Designing a minibinder against a Hyphomicrobium Rieske subunit

This site poses a mixed chemical problem: it combines exposed strand edges and hydrophobic side chains with loops full of polar and charged groups. A binder has to cover the greasy parts without burying polar atoms that have no partner. The target is the ubiquinol-cytochrome c reductase iron-sulfur subunit from Hyphomicrobium, and the binder was a 76-residue miniprotein.

Target sequence: MTGDKEGQTVVPDDVQIGQPPLLVYPMDPKTQDVFGSRANLLILMRVPETDLDPPTKPHSADGIVAYSGICTHEGCPISGQHENPRMALCNCHGSTFDLGNNGTVVHGPATRRLAMLPVTITDGTLVVAGRLNGPIGPPTS

Starting binder: QLQFMASNGKENKLEKEIIEKALKILKDEEGVSKKEFDRMYEYYGIFELVAIFRNGESSEEIKKEIIKMYKEFKAQ

Predicted structure:
Amino acid sequence: MTGDKEGQTVVPDDVQIGQPPLLVYPMDPKTQDVFGSRANLLILMRVPETDLDPPTKPHSADGIVAYSGICTHEGCPISGQHENPRMALCNCHGSTFDLGNNGTVVHGPATRRLAMLPVTITDGTLVVAGRLNGPIGPPTS
Amino acid sequence: QLQFMASNGKENKLEKEIIEKALKILKDEEGVSKKEFDRMYEYYGIFELVAIFRNGESSEEIKKEIIKMYKEFKAQ
């Protein structure tokens, strides 16, 4: 992964406009525990605040948005960069998600949007600010 | 509040303990099956559970919040 910060706590400056999604896991700063099970994979991306749609902007932090990193088609990790800088691309089958608009599917084969995780910046630290707004991964049959 | 770590991902002992405790509470208090718990967990992930266990001031408060979380899931 380009820009991989392996083993580092992610700070806002690590997430830059025009870079591919940064793959991260939640970490409890009190214990330094990283909750690295596959279902907990998240992607971070920075989008100019003016490009964020109104339902998405209140859950962003200085243009940074967070989403589940588990593709809703077949569960591949999402790491692809799209030509449109607010889109995330799943390289497995080409599913494309609009991170500027609540994770909406732009191109299939995925049919379910990505769940968004609200974030904020507190004392210069990027932190989780709420719960996921939808289910993780592919629909259950 | 949880922060973010750049990592290749690895299961965590505390994560397993939190999941097992939540499952036991829901089994004991609401009769929730493992299958039903797993469906809820796929929906919410670890995020809600960690918040509840870290913010709870007593075992009774944690139990109530776990049951509330499950009931909110079922109401969807």

All structures and binding outcomes here come from scoring predicted interfaces, and none was measured. Each variant was built on the incumbent, the best design up to that point, and compared with it.

L2Y/R54K gave weaker predicted binding. Binder Leu2, in the N-terminal loop, had rested against target Asp28 and Val128, while Arg54 in the binder's third helix formed a salt bridge with that same aspartate. The variant could not be placed reliably. A bulkier ring or a shorter cation might each disturb this corner, but the effects could not be separated. The starting design stayed.

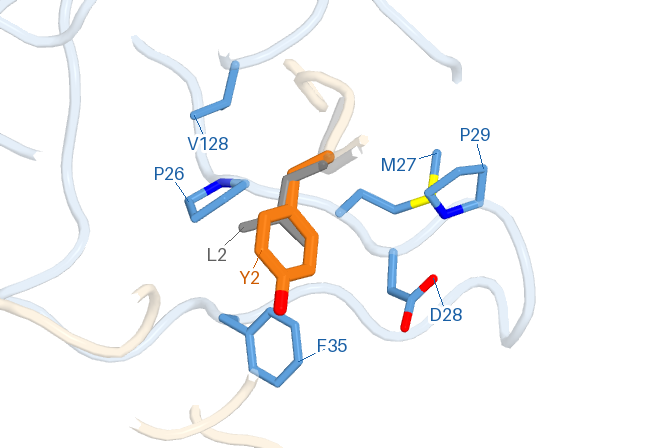
L2Y near target Asp28, Phe35 and Val128, with the old side chain gray, the new one orange and target residues blue. Here and below, any dashes link polar atoms that lie close in one sampled model; a bond that most other predictions lack is treated as absent in the text.

N12S/K63A was favored by the calculation and became the incumbent. In the loop before the binder's first helix, Asn12 had hydrogen bonded to target Asp33 and touched Val34. Serine stayed against Asp33 and bonded to the Val34 backbone, which may suit a short polar side chain. Binder Leu14 also reached target Asp28, and binder Tyr41 bonded to target Asn40. Position 63 in the fourth helix had no lasting contact either way, though it cannot be excluded as a contributor.

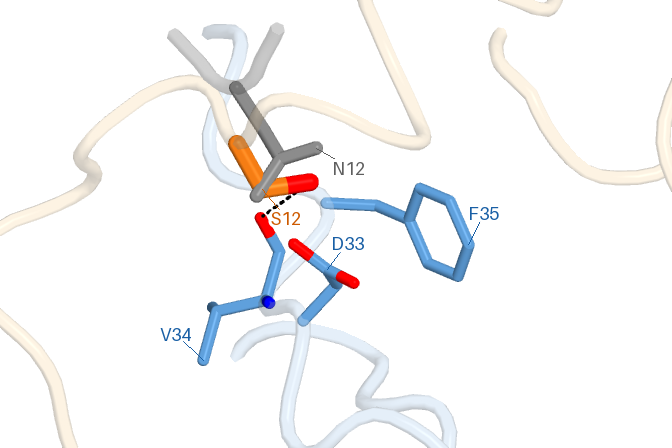
N12S beside target Asp33, Val34 and Phe35.

K13N left predicted binding essentially unchanged and was not kept. At the start of the first helix, lysine and asparagine both merely grazed target Asp33, so the positive charge apparently contributed little.

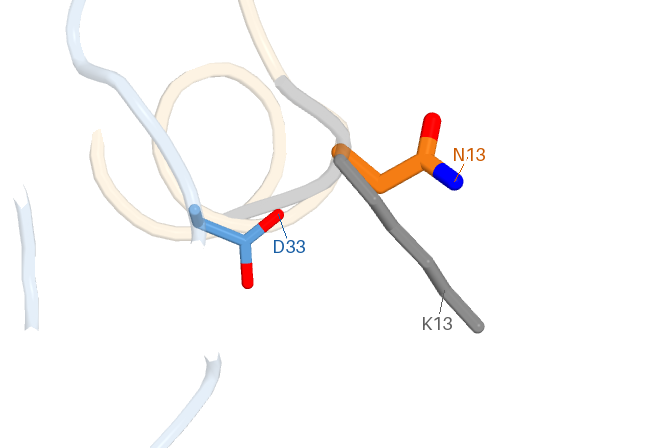
K13N beside target Asp33.

With E42V/I46R, predicted binding was much weaker, and no dependable complex emerged. Binder Glu42 in the second helix had only brushed target Ala39 and Ile136, but Ile46 in the third lay against target Phe35 and Asn40, bonding to the latter through its backbone. A long, charged arginine could fit that snug spot poorly, although the valine may share the blame.

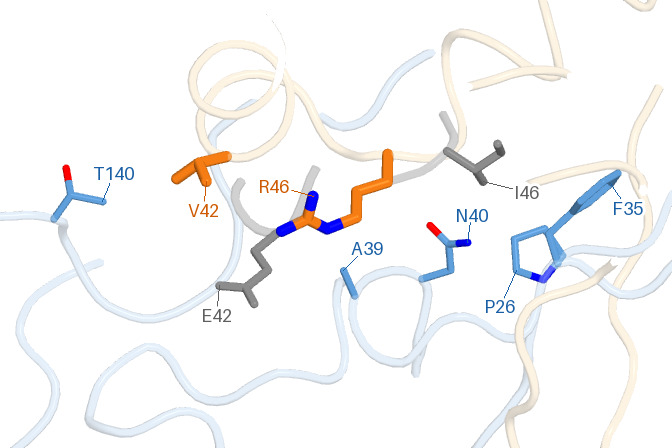
E42V/I46R with target Phe35, Ala39 and Asn40.

The calculation strongly disfavored S7I/L14F. Binder Ser7 was a loop residue at the fringe of the interface, whereas Leu14 in the first helix fitted against target Asp28, Asp33 and Phe35. Crowding by the new ring is plausible, but with the binding geometry unresolved and both changes present, that remains a guess.

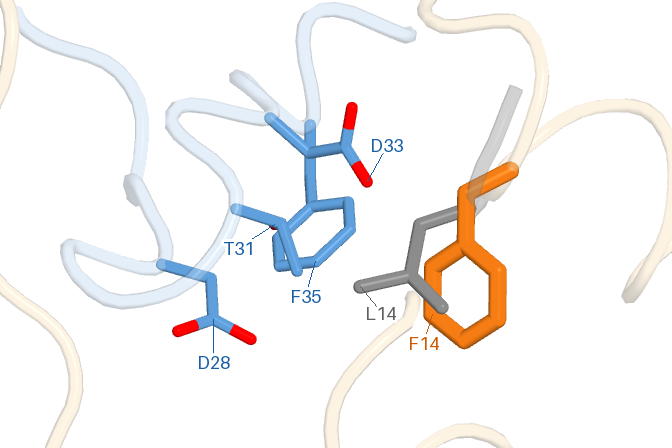
L14F among target Asp28, Thr31, Asp33 and Phe35.

I46L/E48R was expected to hurt badly and also lacked a trustworthy placement. Both positions lie in the binder's third helix. Leucine moved the branch point of the side chain facing target Phe35, and arginine put a positive charge where Glu48 had formed a salt bridge with target Arg131. Repulsion is a natural suspect, though neither change was isolated.

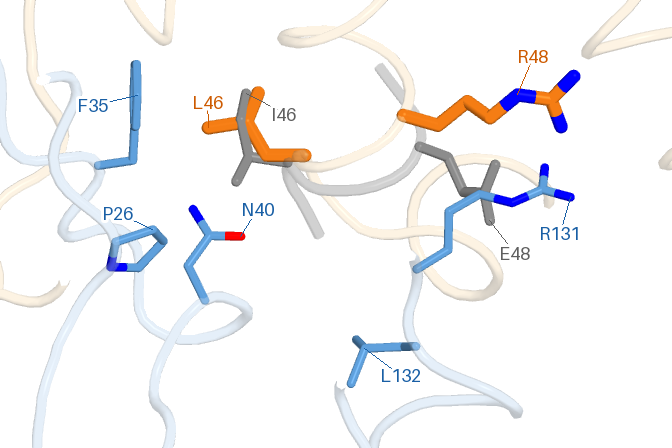
I46L/E48R with target Phe35, Asn40 and Arg131.

For L2Y/E48I, predicted binding was weaker. Binder Tyr2 kept the leucine's contacts, including its backbone bond to target Val128, and added target Met27. Binder Ile48 touched target Leu132 but gave up the Arg131 salt bridge, and binder Ser12 and Glu15 lost bonds to the backbone of the target loop. The new hydrophobic contacts seemingly did not repay the polar losses.

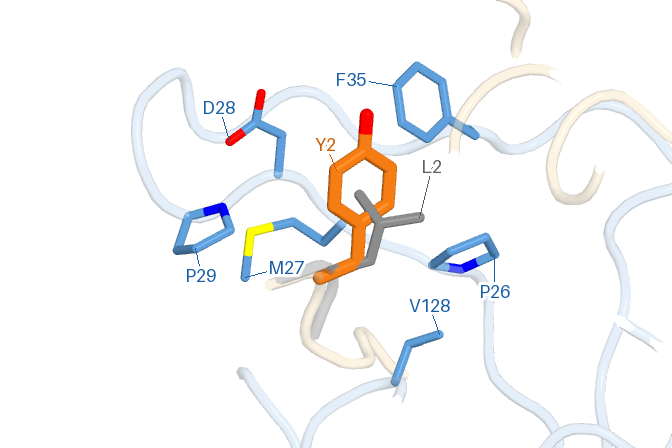
L2Y near target Met27, Asp28, Phe35 and Val128.

I18P was heavily disfavored, leaving no credible model of the complex. Binder Ile18 had leaned on target Phe35 from within the first helix. Proline lacks the amide hydrogen a helix needs, so it probably distorted the helix as well as shrinking the contact.

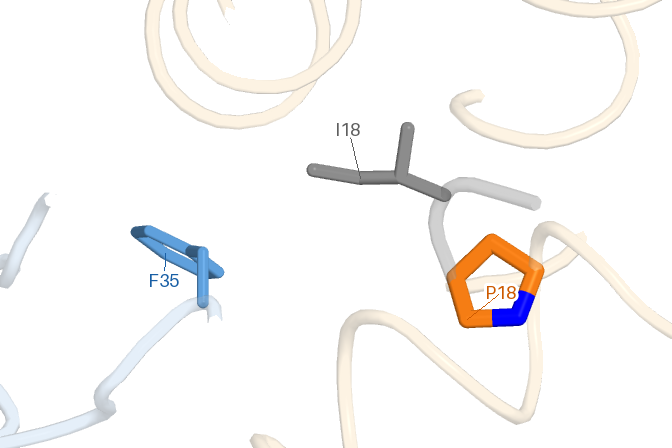
I18P beside target Phe35.

K10I made no appreciable difference to predicted binding and was dropped. This binder loop position only skimmed target Val34 and Gly36 with either residue, so the added hydrophobic surface presumably had little to cover.

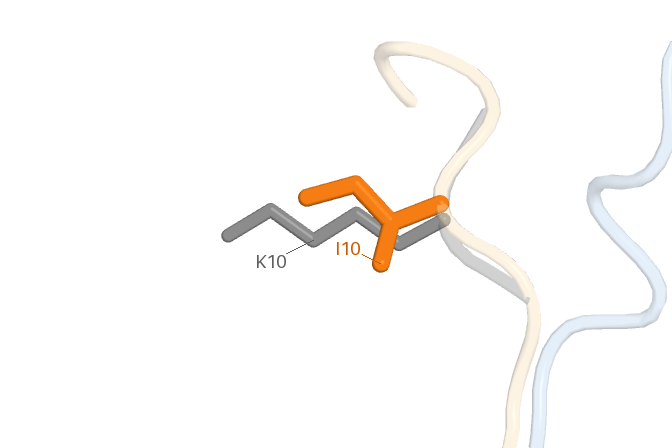
K10I, with no target residue close enough to be drawn.

Predicted binding was far weaker for E15V/E42G, whose position on the target was uncertain. From the first helix, binder Glu15 had lain against target Phe35 and hydrogen bonded to the Gly36 and Ser37 backbone and to the Ser37 and Asn40 side chains. Valine can make none of those bonds. Glycine at the peripheral position 42 may also have loosened the second helix.

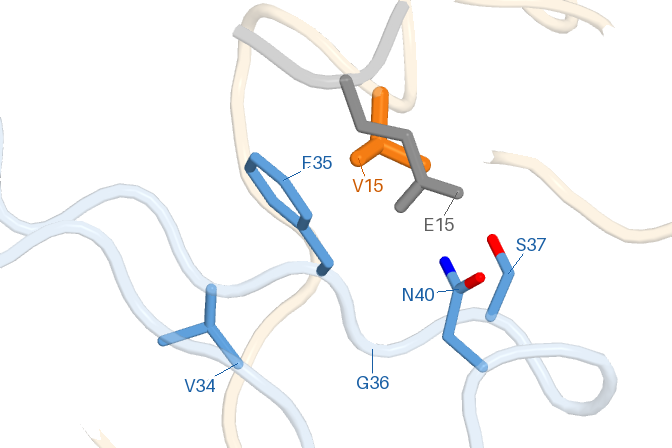
E15V facing target Phe35, Gly36, Ser37 and Asn40.

E15L was likewise expected to hurt greatly, again without a reliable complex. This time the change stood alone, showing that losing the glutamate's chemistry was enough. Leucine offers similar bulk but no hydrogen bond acceptors, which suggests that the target loop needs a polar partner here.

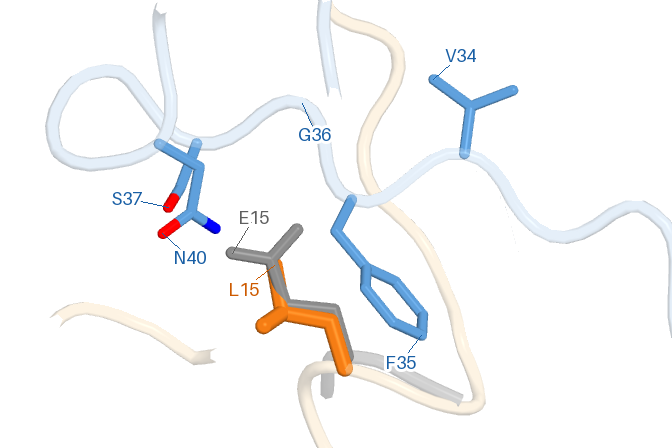
E15L facing target Phe35, Gly36, Ser37 and Asn40.

The calculation was indifferent to Q3I/E30L, so the incumbent stood. In the binder's short strand, Ile3 traded the glutamine's contacts with target Thr9 and Thr125 for side-chain contact with Met27, while retaining Pro29 and the backbone bond to Met27. That backbone pairing may matter more than the side chain. Position 30 in the first helix stayed clear of the target.

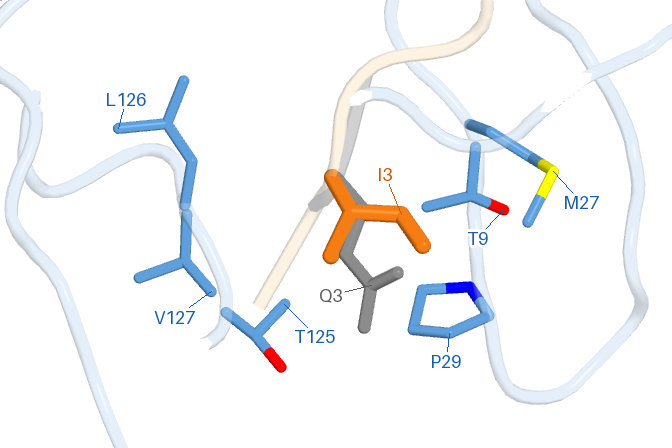
Q3I among target Thr9, Met27, Pro29 and Thr125.

K13R/L14Y weakened predicted binding. Binder Arg13 lost the lysine's faint contact with target Asp33, and Tyr14 kept target Asp33 and Phe35 but no longer reached Asp28. Since position 13 had tolerated asparagine, and both variants with a ring at 14 fared worse, the tyrosine is the likelier cause.

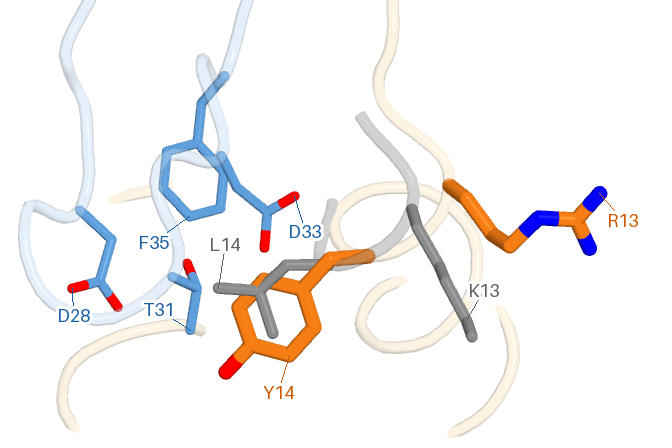
K13R/L14Y near target Asp28, Asp33 and Phe35.

F47I made predicted binding much stronger and became the new incumbent. From the third helix, binder Phe47 had contacted target Pro26, Asn40, Leu42, Leu117 and Leu132. Isoleucine kept only Pro26 and Leu117, and a backbone bond between binder Ala6 and target Gly7 disappeared. The contacts alone do not explain the gain; perhaps the ring was too large for the helix to seat comfortably.

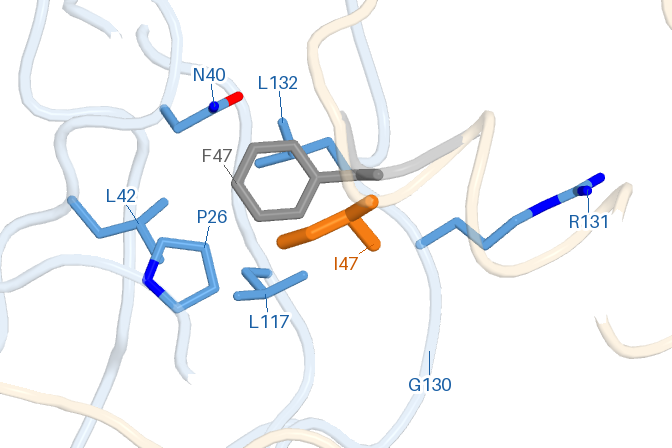
F47I among target Pro26, Asn40, Leu42, Leu117 and Leu132.

E48Y was sharply disfavored. Binder Tyr48 still lay against target Arg131 but could not form the salt bridge. New bonds from the binder to target Glu6 and Gly7 came with losses along the target's Asp28 to Gly36 stretch. Every variant lacking Glu48 did worse, and this single change points to its negative charge as the likely reason.

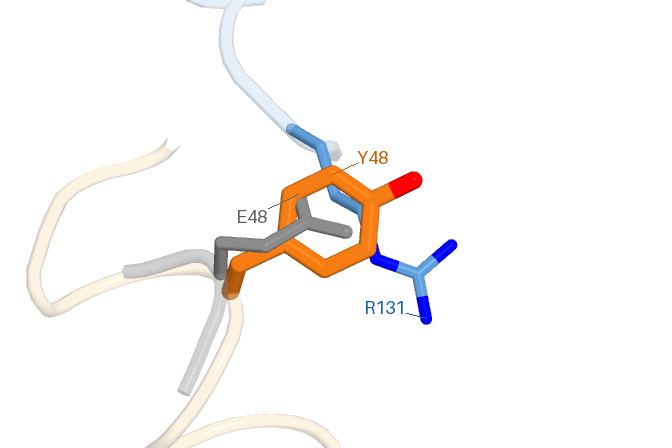
E48Y beside target Arg131.

E30L/Y44H was expected to help and took over as the incumbent. Binder Leu30 had no lasting target contact, and His44 in the second helix only brushed target Leu132 and Ile136, as tyrosine had. Elsewhere, binder Ala6, Asn8 and Gln76 gained hydrogen bonds to target Gly7, Glu6 and Thr140, respectively, so the effect may be indirect. E30L had appeared in a neutral variant, which hints at His44, but the backgrounds differed and neither change was tested alone.

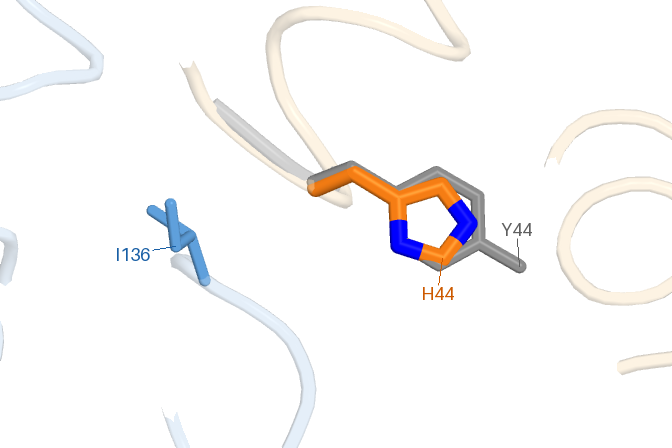
Y44H beside target Ile136.

That variant was the best overall, carrying N12S/E30L/Y44H/F47I/K63A. Its interface was modelled with confidence, and its predicted binding was much stronger than that of the starting design.

Final binder: QLQFMASNGKESKLEKEIIEKALKILKDELGVSKKEFDRMYEYHGIIELVAIFRNGESSEEIAKEIIKMYKEFKAQ

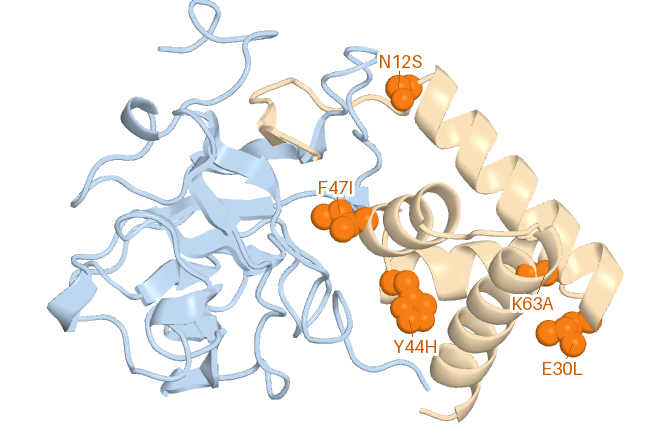
The whole final complex, with the target pale blue, the binder pale orange and side chains that differ from the start as orange spheres.

For this target, the predictions favor an N-terminal binder segment that pairs with the target backbone and sets Phe4 among target Val24, Leu42, Leu44 and their hydrophobic neighbors, although Phe4 was never varied. They favor aliphatic side chains around target Phe35, at binder positions 2, 14, 18, 46 and 50, and isoleucine over phenylalanine at 47, against target Pro26 and Leu117. The best-supported polar needs are binder Glu15 for the target's Gly36 to Asn40 loop and Glu48 for target Arg131. Evidence for a small Ser12, and for Arg54 opposite target Asp28, comes only from paired changes.

The calculations argue against replacing either of those glutamates with a hydrophobic residue or putting proline at 18 and, less firmly, against rings at 2 and 14 or substitutions at 46. Binder positions 3, 10 and 13 appeared more forgiving.